Researcher: An arginine, long and positively charged, sits in a loop between two strands of our target, a DUF2116 family Zn-ribbon domain-containing protein from Prolixibacteraceae. The binder is an antibody Fv.

Target sequence: MEARKCMECGEPLRGRADQKFCNDLCRNAYNNNKLGKSSNYMRKINRLLKKNHAILRELNPQDKTTAFRSTLEKHGFEFDYHTHLYTTRSGRIYYFVYDQGYSELDNNKFVLVKKEDIL

Starting design: VH: EVQLVESGPALVKPTQTLTLTCSFSGFSLNTKHVQLSWIRQPPGKALEWLALISVSTKNHYITYSSSLKTRLTISKDTSKSQVVLTMTNMDPVDTATYYCARRDFDDVNLVDFVDLWGRGTLVTVSS VL: QPVLTQPPSASGTPGQRVTISCSGSSSNVGGYDVSWYQQVPGTAPKLLIYGGSKRTSGVPDRFSGSKSATSASLAISGLQSEDEADYYCAAIPDIITDTLVFGGGTKLTVL

This is the structural model for those sequences.
Amino acid sequence: MEARKCMECGEPLRGRADQKFCNDLCRNAYNNNKLGKSSNYMRKINRLLKKNHAILRELNPQDKTTAFRSTLEKHGFEFDYHTHLYTTRSGRIYYFVYDQGYSELDNNKFVLVKKEDIL
Amino acid sequence: EVQLVESGPALVKPTQTLTLTCSFSGFSLNTKHVQLSWIRQPPGKALEWLALISVSTKNHYITYSSSLKTRLTISKDTSKSQVVLTMTNMDPVDTATYYCARRDFDDVNLVDFVDLWGRGTLVTVSS
Amino acid sequence: QPVLTQPPSASGTPGQRVTISCSGSSSNVGGYDVSWYQQVPGTAPKLLIYGGSKRTSGVPDRFSGSKSATSASLAISGLQSEDEADYYCAAIPDIITDTLVFGGGTKLTVL
């Protein structure tokens, strides 16, 4: 006969067939561990977005500029991490990290832009 | 030579729909940056942008002034080289000179301006 | 809801330099460069300056545009009687908004 075990501590359970934890302490620890893993992933993505935002702000202190792809890479820019896209009237795509935008040009360059009024 | 010529009624009654036509010539429709706007100016008052349409054969784009968008419709007929604006439910406060205008823009260098204006057509709204 | 603010009037005597300002209702005129238009009474506007400082073909060198972080300016040096007109600035608030916003206009009088 397989003994039912607590999902957190692994000790045998004595009780109702649908019992999953031996007590409230085990239930809380299990749930906190699960929430902690999800929060860590979101914090990782948020750190990447904040890093990208800081790089764009540093390279574009005014309202617009261009930068080589190699310059962005040297600063550790993560091109896959942005908050949203905007498609212009000509079909050009700007990737935005919050209020800082970038769009690829020919010759391994990017144009960097800002949105002054934060949505 | 590039030309924009507005046409339409000089007088409309309140609640009627205004229809304005802009006939254009002298520039290529094969670029995706060819756009026309309607801009109005009430007598003695400032300029007000109304609507924008791409007249390119390669691109379709329309946008309206947010305050007036429920009353405005803009369309094009590239075979006739015309853009048409309609404005519903006209009111005496809509009395203005209406201009057809060509826009030139660059969404890399962030430049957008009116490089050519028509003569304008005065539309008076009264009973 | 951006608004471009211009002085309602300006004046000068022939030969003087006159400056007309254009400022946004927010902290900036929006990232797109300002354009300037001249309107002689009874006529359509015409473009003078685009891209903040670039003159169109046929506009005299005495017209110049400049910008700072919070405003744009049109300067007219060597003022002439034919410069008497209304002057408008215009801009797009930001890259996402495609609304062209005009200033209220400045009536320039040549004394």

Modeller: Every structure and outcome here is computed, not measured. Binder residues are marked HC (heavy chain) or LC (light chain) and numbered sequentially along each chain; unmarked residues belong to the target. The starting design has no reliable pose, so its contacts are unknown.

Researcher: What does HC Q35E, in CDR-H1, do?

Modeller: It makes no real difference in the prediction. The pose remains uncertain, leaving no clear partner for the added negative charge, and the starting design stays the current lead.

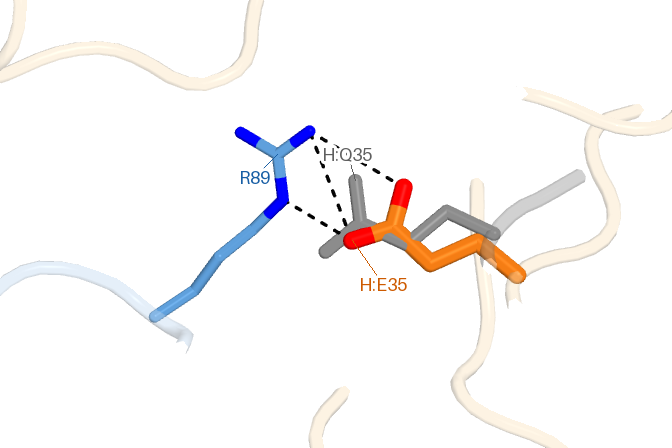
HC Q35E near Arg89, with the old side chain gray, the new one orange and the target's residues blue. Only one of the repeated predictions is pictured each time, with dashes for its possible hydrogen bonds; the discussion ignores those that don't recur across predictions.

Researcher: And HC F105I with HC L110A, both in CDR-H3?

Modeller: The pair comes out behind in the prediction and is dropped. Both substitutions shrink hydrophobic side chains, but without a dependable pose I can't say which matters.

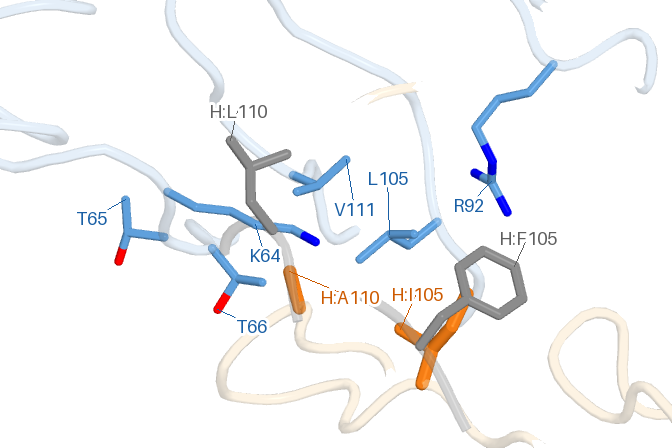
HC F105I and HC L110A with Lys64, Arg92, Leu105 and Val111.

Researcher: What about HC F105L alone?

Modeller: That is predicted to impair binding, and the pose is still unresolved. Leucine stays hydrophobic, so this position may prefer an aromatic ring.

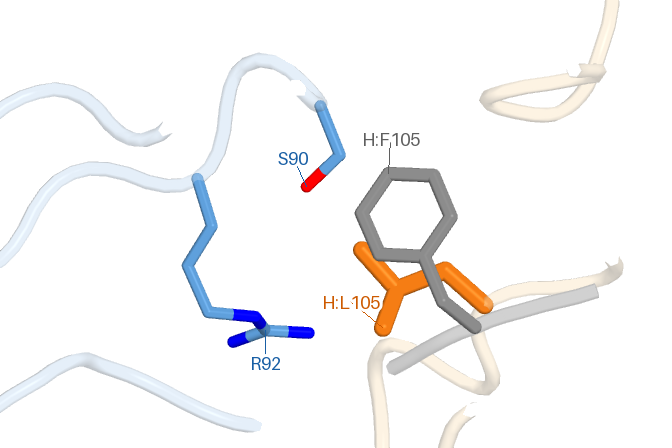
HC F105L beside Ser90 and Arg92.

Researcher: How does LC I96G fare, in CDR-L3?

Modeller: It comes out ahead in the prediction and becomes the current lead. A credible pose emerges, with LC Gly96 just brushing Tyr86. Removing a branched side chain may relieve crowding or let the loop bend to fit.

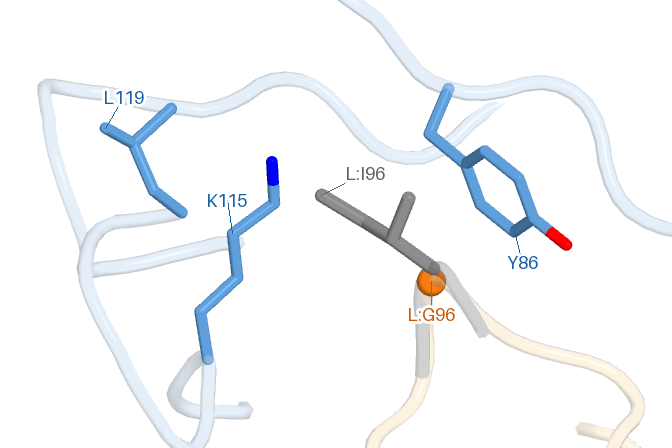
LC I96G with Tyr86, Lys115 and Leu119.

Researcher: HC Leu52, in CDR-H2, rests against Arg89 in that pose. What happens with HC L52S?

Modeller: The variant falls far behind in the prediction and loses its defined pose. Small, polar serine probably can't support the hydrocarbon stem of Arg89 as leucine does.

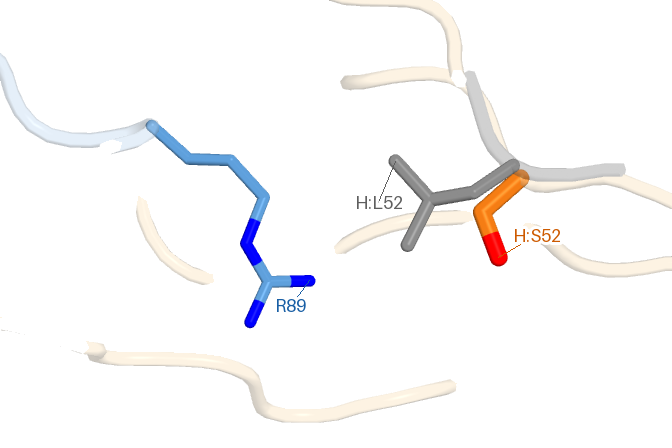
HC L52S next to Arg89.

Researcher: LC Pro93, in CDR-L3, only grazes Glu116. What about LC P93K?

Modeller: It is predicted to impair binding severely, and no trustworthy pose remains. So light a contact doesn't explain that. Proline's rigid backbone may hold the loop in shape.

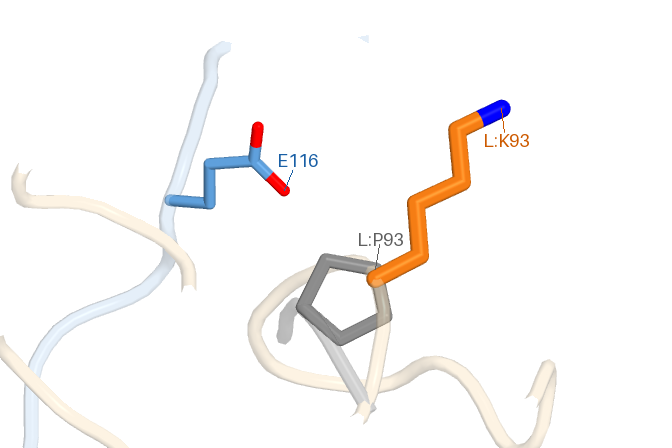
LC P93K near Glu116.

Researcher: HC D107T and HC V108F come together in CDR-H3. What do the old residues touch?

Modeller: HC Asp107 hydrogen-bonds to Thr88 and Ser90, forms a salt bridge with Arg92 and makes a backbone hydrogen bond to Tyr94. HC Val108 nestles against Arg92, Leu105 and Val111. Replacing both puts the design far behind in the prediction, with no settled pose. Threonine lacks the charge and phenylalanine may be too bulky; either could be responsible.

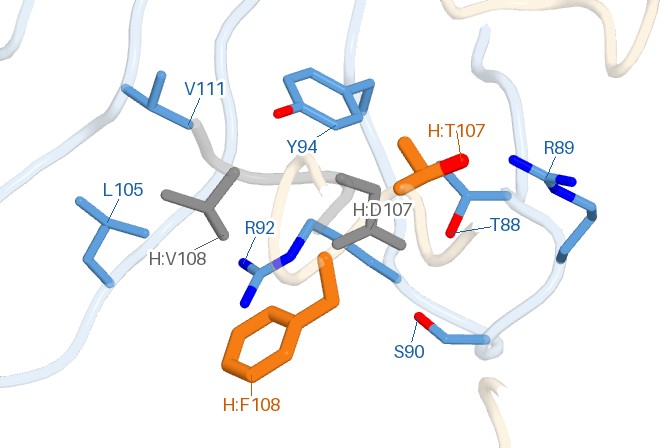
HC D107T and HC V108F with Thr88, Ser90, Arg92, Tyr94, Leu105 and Val111.

Researcher: HC Phe105 lies against Arg89 and Ser90. What does HC F105Y do?

Modeller: It is predicted to improve binding and joins the current lead. The tyrosine still covers Arg89. Elsewhere, Ser90 trades its hydrogen bond with HC Asp107 for ones with HC His33 and the HC Lys32 backbone, and LC Ile95 gains a backbone hydrogen bond to Tyr86. Keeping the ring while adding a hydroxyl plausibly suits this polar loop.

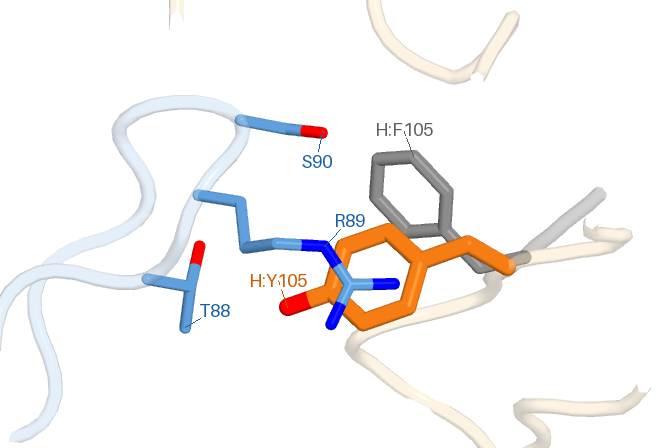
HC F105Y with Thr88, Arg89 and Ser90.

Researcher: HC His33 now bonds to Ser90, and HC Asp112, in CDR-H3, forms a salt bridge with Arg89. What about HC H33L with HC D112Y?

Modeller: Together they are predicted to impair binding badly, and the pose becomes uncertain. Leucine's side chain cannot hydrogen-bond and tyrosine has no negative charge, so the target loop probably loses two anchors. Their effects can't be separated.

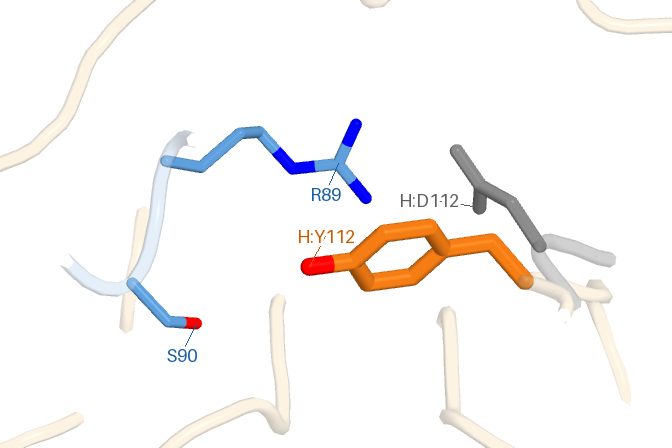
HC D112Y, made alongside HC H33L, with Arg89 and Ser90.

Researcher: LC Asp98, in CDR-L3, also makes a salt bridge with Arg89. How does LC D98I do?

Modeller: It comes out behind in the prediction. Isoleucine leans on Arg89, and LC Ser27 picks up contact with Glu116, but this packing apparently doesn't repay the lost charge pairing.

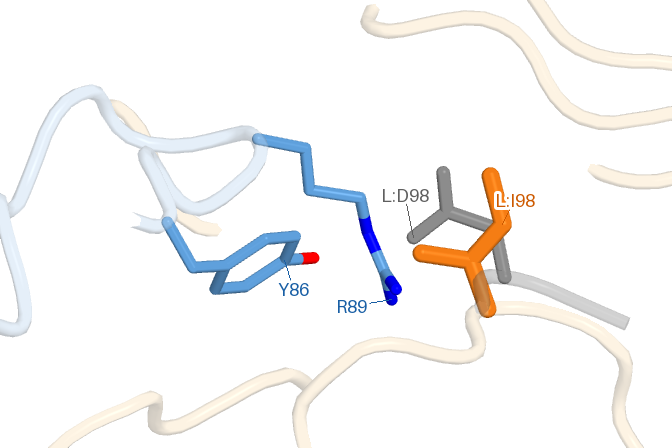
LC D98I with Tyr86 and Arg89.

Researcher: HC Q35E returns, with LC G31R and LC Y32R in CDR-L1. HC Gln35 touches and hydrogen-bonds to Arg89, while neither LC residue has a lasting target contact. What follows?

Modeller: The trio is predicted to improve binding, and all three enter the current lead. HC Glu35 forms a salt bridge with Arg89. Both new arginines lie against Asp63, and LC Arg32 adds a salt bridge to it and a hydrogen bond to the Lys114 backbone. The backbone bonds from HC Lys32 and LC Ile95 disappear. Better charge matching is the likely reason, but no single substitution can take credit: HC Q35E alone was neutral, though in a design without a clear pose.

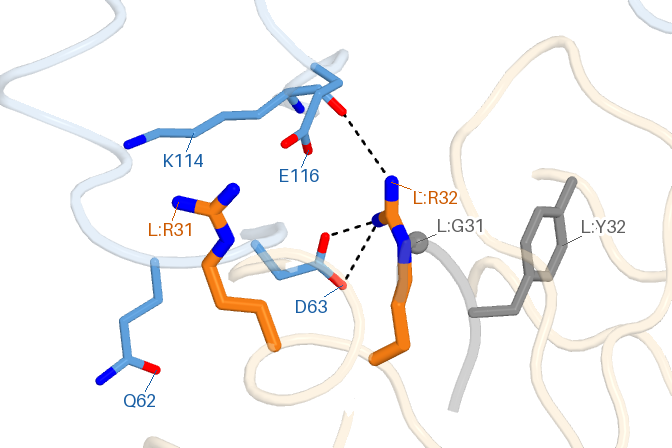
LC G31R and LC Y32R with Gln62, Asp63, Lys114 and Glu116.

Researcher: HC Leu110 sits against Lys64 and Val113, and LC Ser26, in CDR-L1, skims Glu116. What about HC L110V with LC S26T?

Modeller: This step comes out behind in the prediction. LC Thr26 gains contact with Ile118 and hydrogen bonds to the Leu119 backbone, but the shorter valine no longer reaches Val113, and LC Ile95 leaves Lys115. The lost packing may outweigh the gains, though neither substitution is isolated.

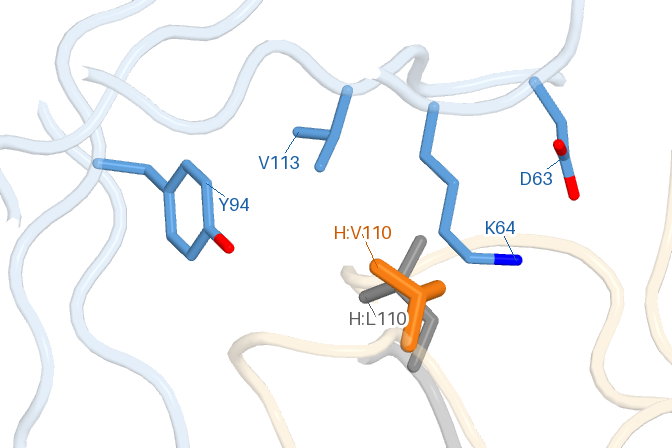
HC L110V with Asp63, Lys64, Tyr94 and Val113.

Researcher: HC Asn59, in CDR-H2, hydrogen-bonds to the Arg89 backbone. And HC N59R?

Modeller: It comes out level in the prediction, so the asparagine stays. The arginine gives up that bond and rests on Ser90, while HC Asp107 regains its bond to Ser90. These changes seem to cancel.

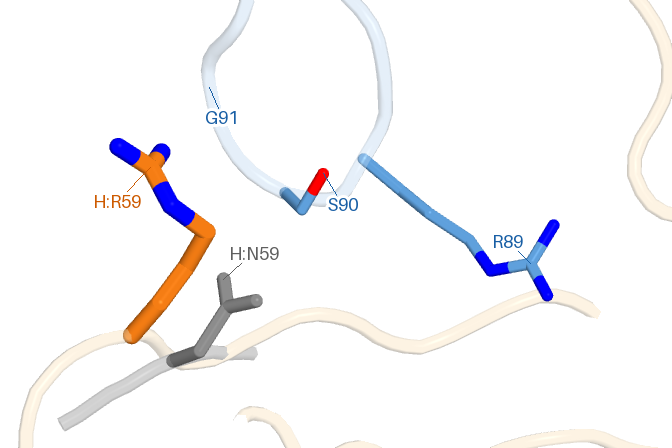
HC N59R with Arg89, Ser90 and Gly91.

Researcher: What if LC Ser26, with its faint touch on Glu116, gets LC S26K?

Modeller: Predicted binding is about unchanged, and the serine stays. Lysine finds no steady partner. LC Arg31 gains a salt bridge with Asp63, while LC Asp33 loses one with Lys64, among other shifts that appear to balance out.

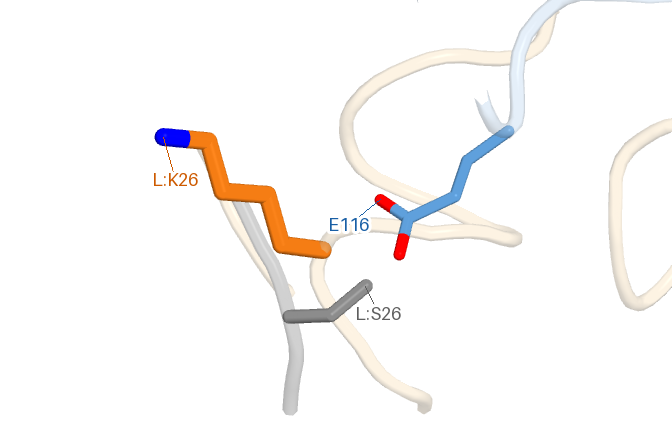
LC S26K near Glu116.

Researcher: HC Ser56, in CDR-H2, has no consistent target contact, and LC Thr97, in CDR-L3, is only just touching Arg89. How do HC S56Y and LC T97G fare?

Modeller: They come out ahead in the prediction, and the current lead takes both. LC Gly97 makes a backbone hydrogen bond to Arg89, while the tyrosine still has no steady contact. HC Leu110 gains packing on Asp117 and Ile118, and HC Asp107 bonds to Ser90 again, although HC Leu52 eases away from Arg89. Glycine may let CDR-L3 settle closer, but an indirect effect of the tyrosine remains possible.

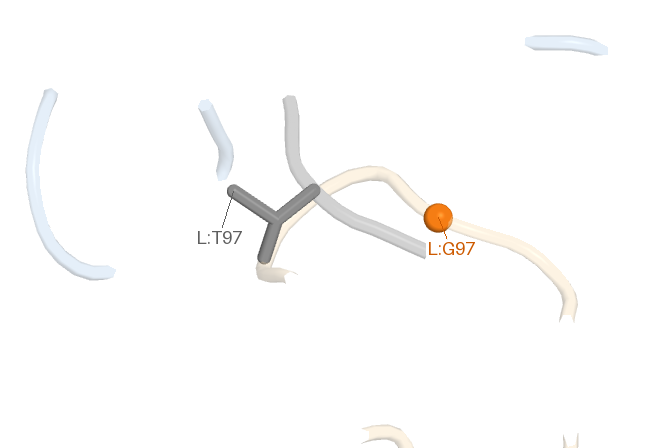
Close-up of LC T97G.

Researcher: HC Asp107 holds Thr88, Ser90, Arg92 and Tyr94, while its CDR-H3 neighbour HC Asn109 hardly meets Lys64. What about HC D107Y with HC N109I?

Modeller: The prediction puts this pair far behind, without a reliable pose. Losing the aspartate's polar network is the likelier cause, as both variants lacking it fare badly, but each carries a second substitution.

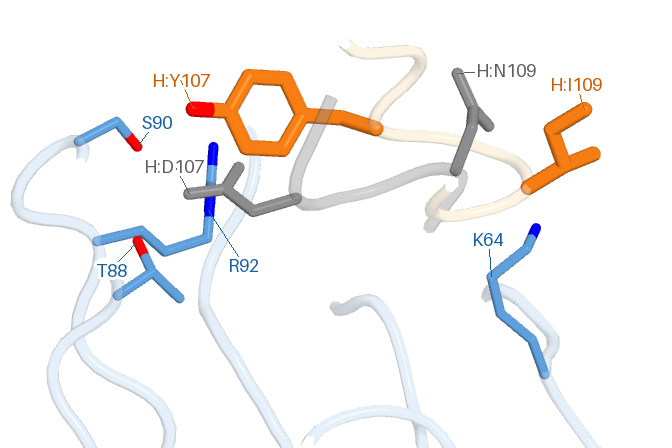
HC D107Y and HC N109I with Lys64, Thr88, Ser90 and Arg92.

Researcher: HC Leu52 now only brushes Arg89, as HC Asn109 does Lys64. What do HC L52Y and HC N109G do?

Modeller: They are predicted to impair binding sharply, again leaving the pose undefined. The old contacts are too light to explain it. With serine also unfavourable, HC position 52 may need a medium-sized hydrophobic residue, or glycine may loosen CDR-H3.

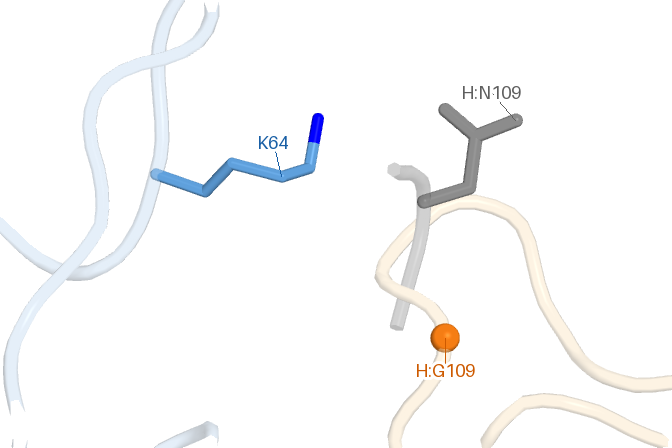
HC N109G, made alongside HC L52Y, near Lys64.

Researcher: Which design is best overall?

Modeller: The one combining HC Q35E, S56Y and F105Y with LC G31R, Y32R, I96G and T97G. It comes out far ahead of the start in the prediction, though its modelled interface is only moderately certain.

Final design: VH: EVQLVESGPALVKPTQTLTLTCSFSGFSLNTKHVELSWIRQPPGKALEWLALISVYTKNHYITYSSSLKTRLTISKDTSKSQVVLTMTNMDPVDTATYYCARRDYDDVNLVDFVDLWGRGTLVTVSS VL: QPVLTQPPSASGTPGQRVTISCSGSSSNVGRRDVSWYQQVPGTAPKLLIYGGSKRTSGVPDRFSGSKSATSASLAISGLQSEDEADYYCAAIPDIGGDTLVFGGGTKLTVL

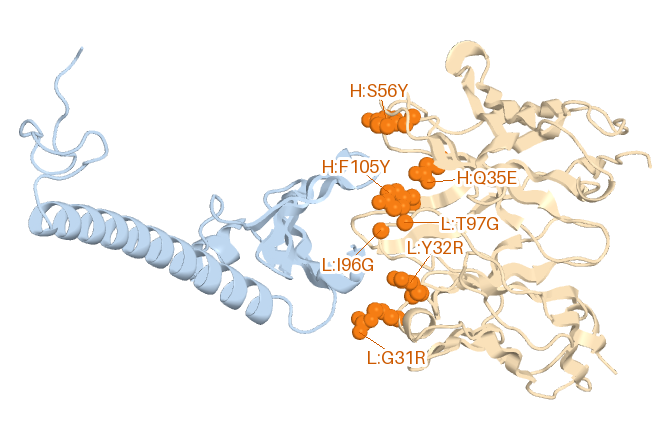
The final complex, with the target pale blue, the binder pale orange and side chains that differ from the start as orange spheres.

Researcher: So what does this target want from a binder?

Modeller: The predictions favour surrounding Arg89 with acids and aromatic rings. HC Glu35 and HC Asp112 form salt bridges with it, while HC Tyr61, HC Tyr105 and LC Asp98 pack against it. Next door, they favour an aspartate at HC 107 for Thr88, Ser90 and Arg92, and a compact hydrophobic residue at HC 108 for Leu105 and Val111.

At the target's C-terminal end, LC Arg31 now pairs with Glu116 and Asp117, while HC Leu110 and LC Ile95 provide hydrophobic contact with Ile118. Glycines at LC 96 and 97 offer backbone hydrogen bonds to Ile118 and Arg89.

The predictions argue against removing the acids around Arg89 and Arg92, putting an aliphatic residue at HC 105, or shortening HC Leu110, though several of these warnings rest on paired substitutions. They also favour keeping HC Leu52 and LC Pro93, which may shape the binding loops despite touching the target so little.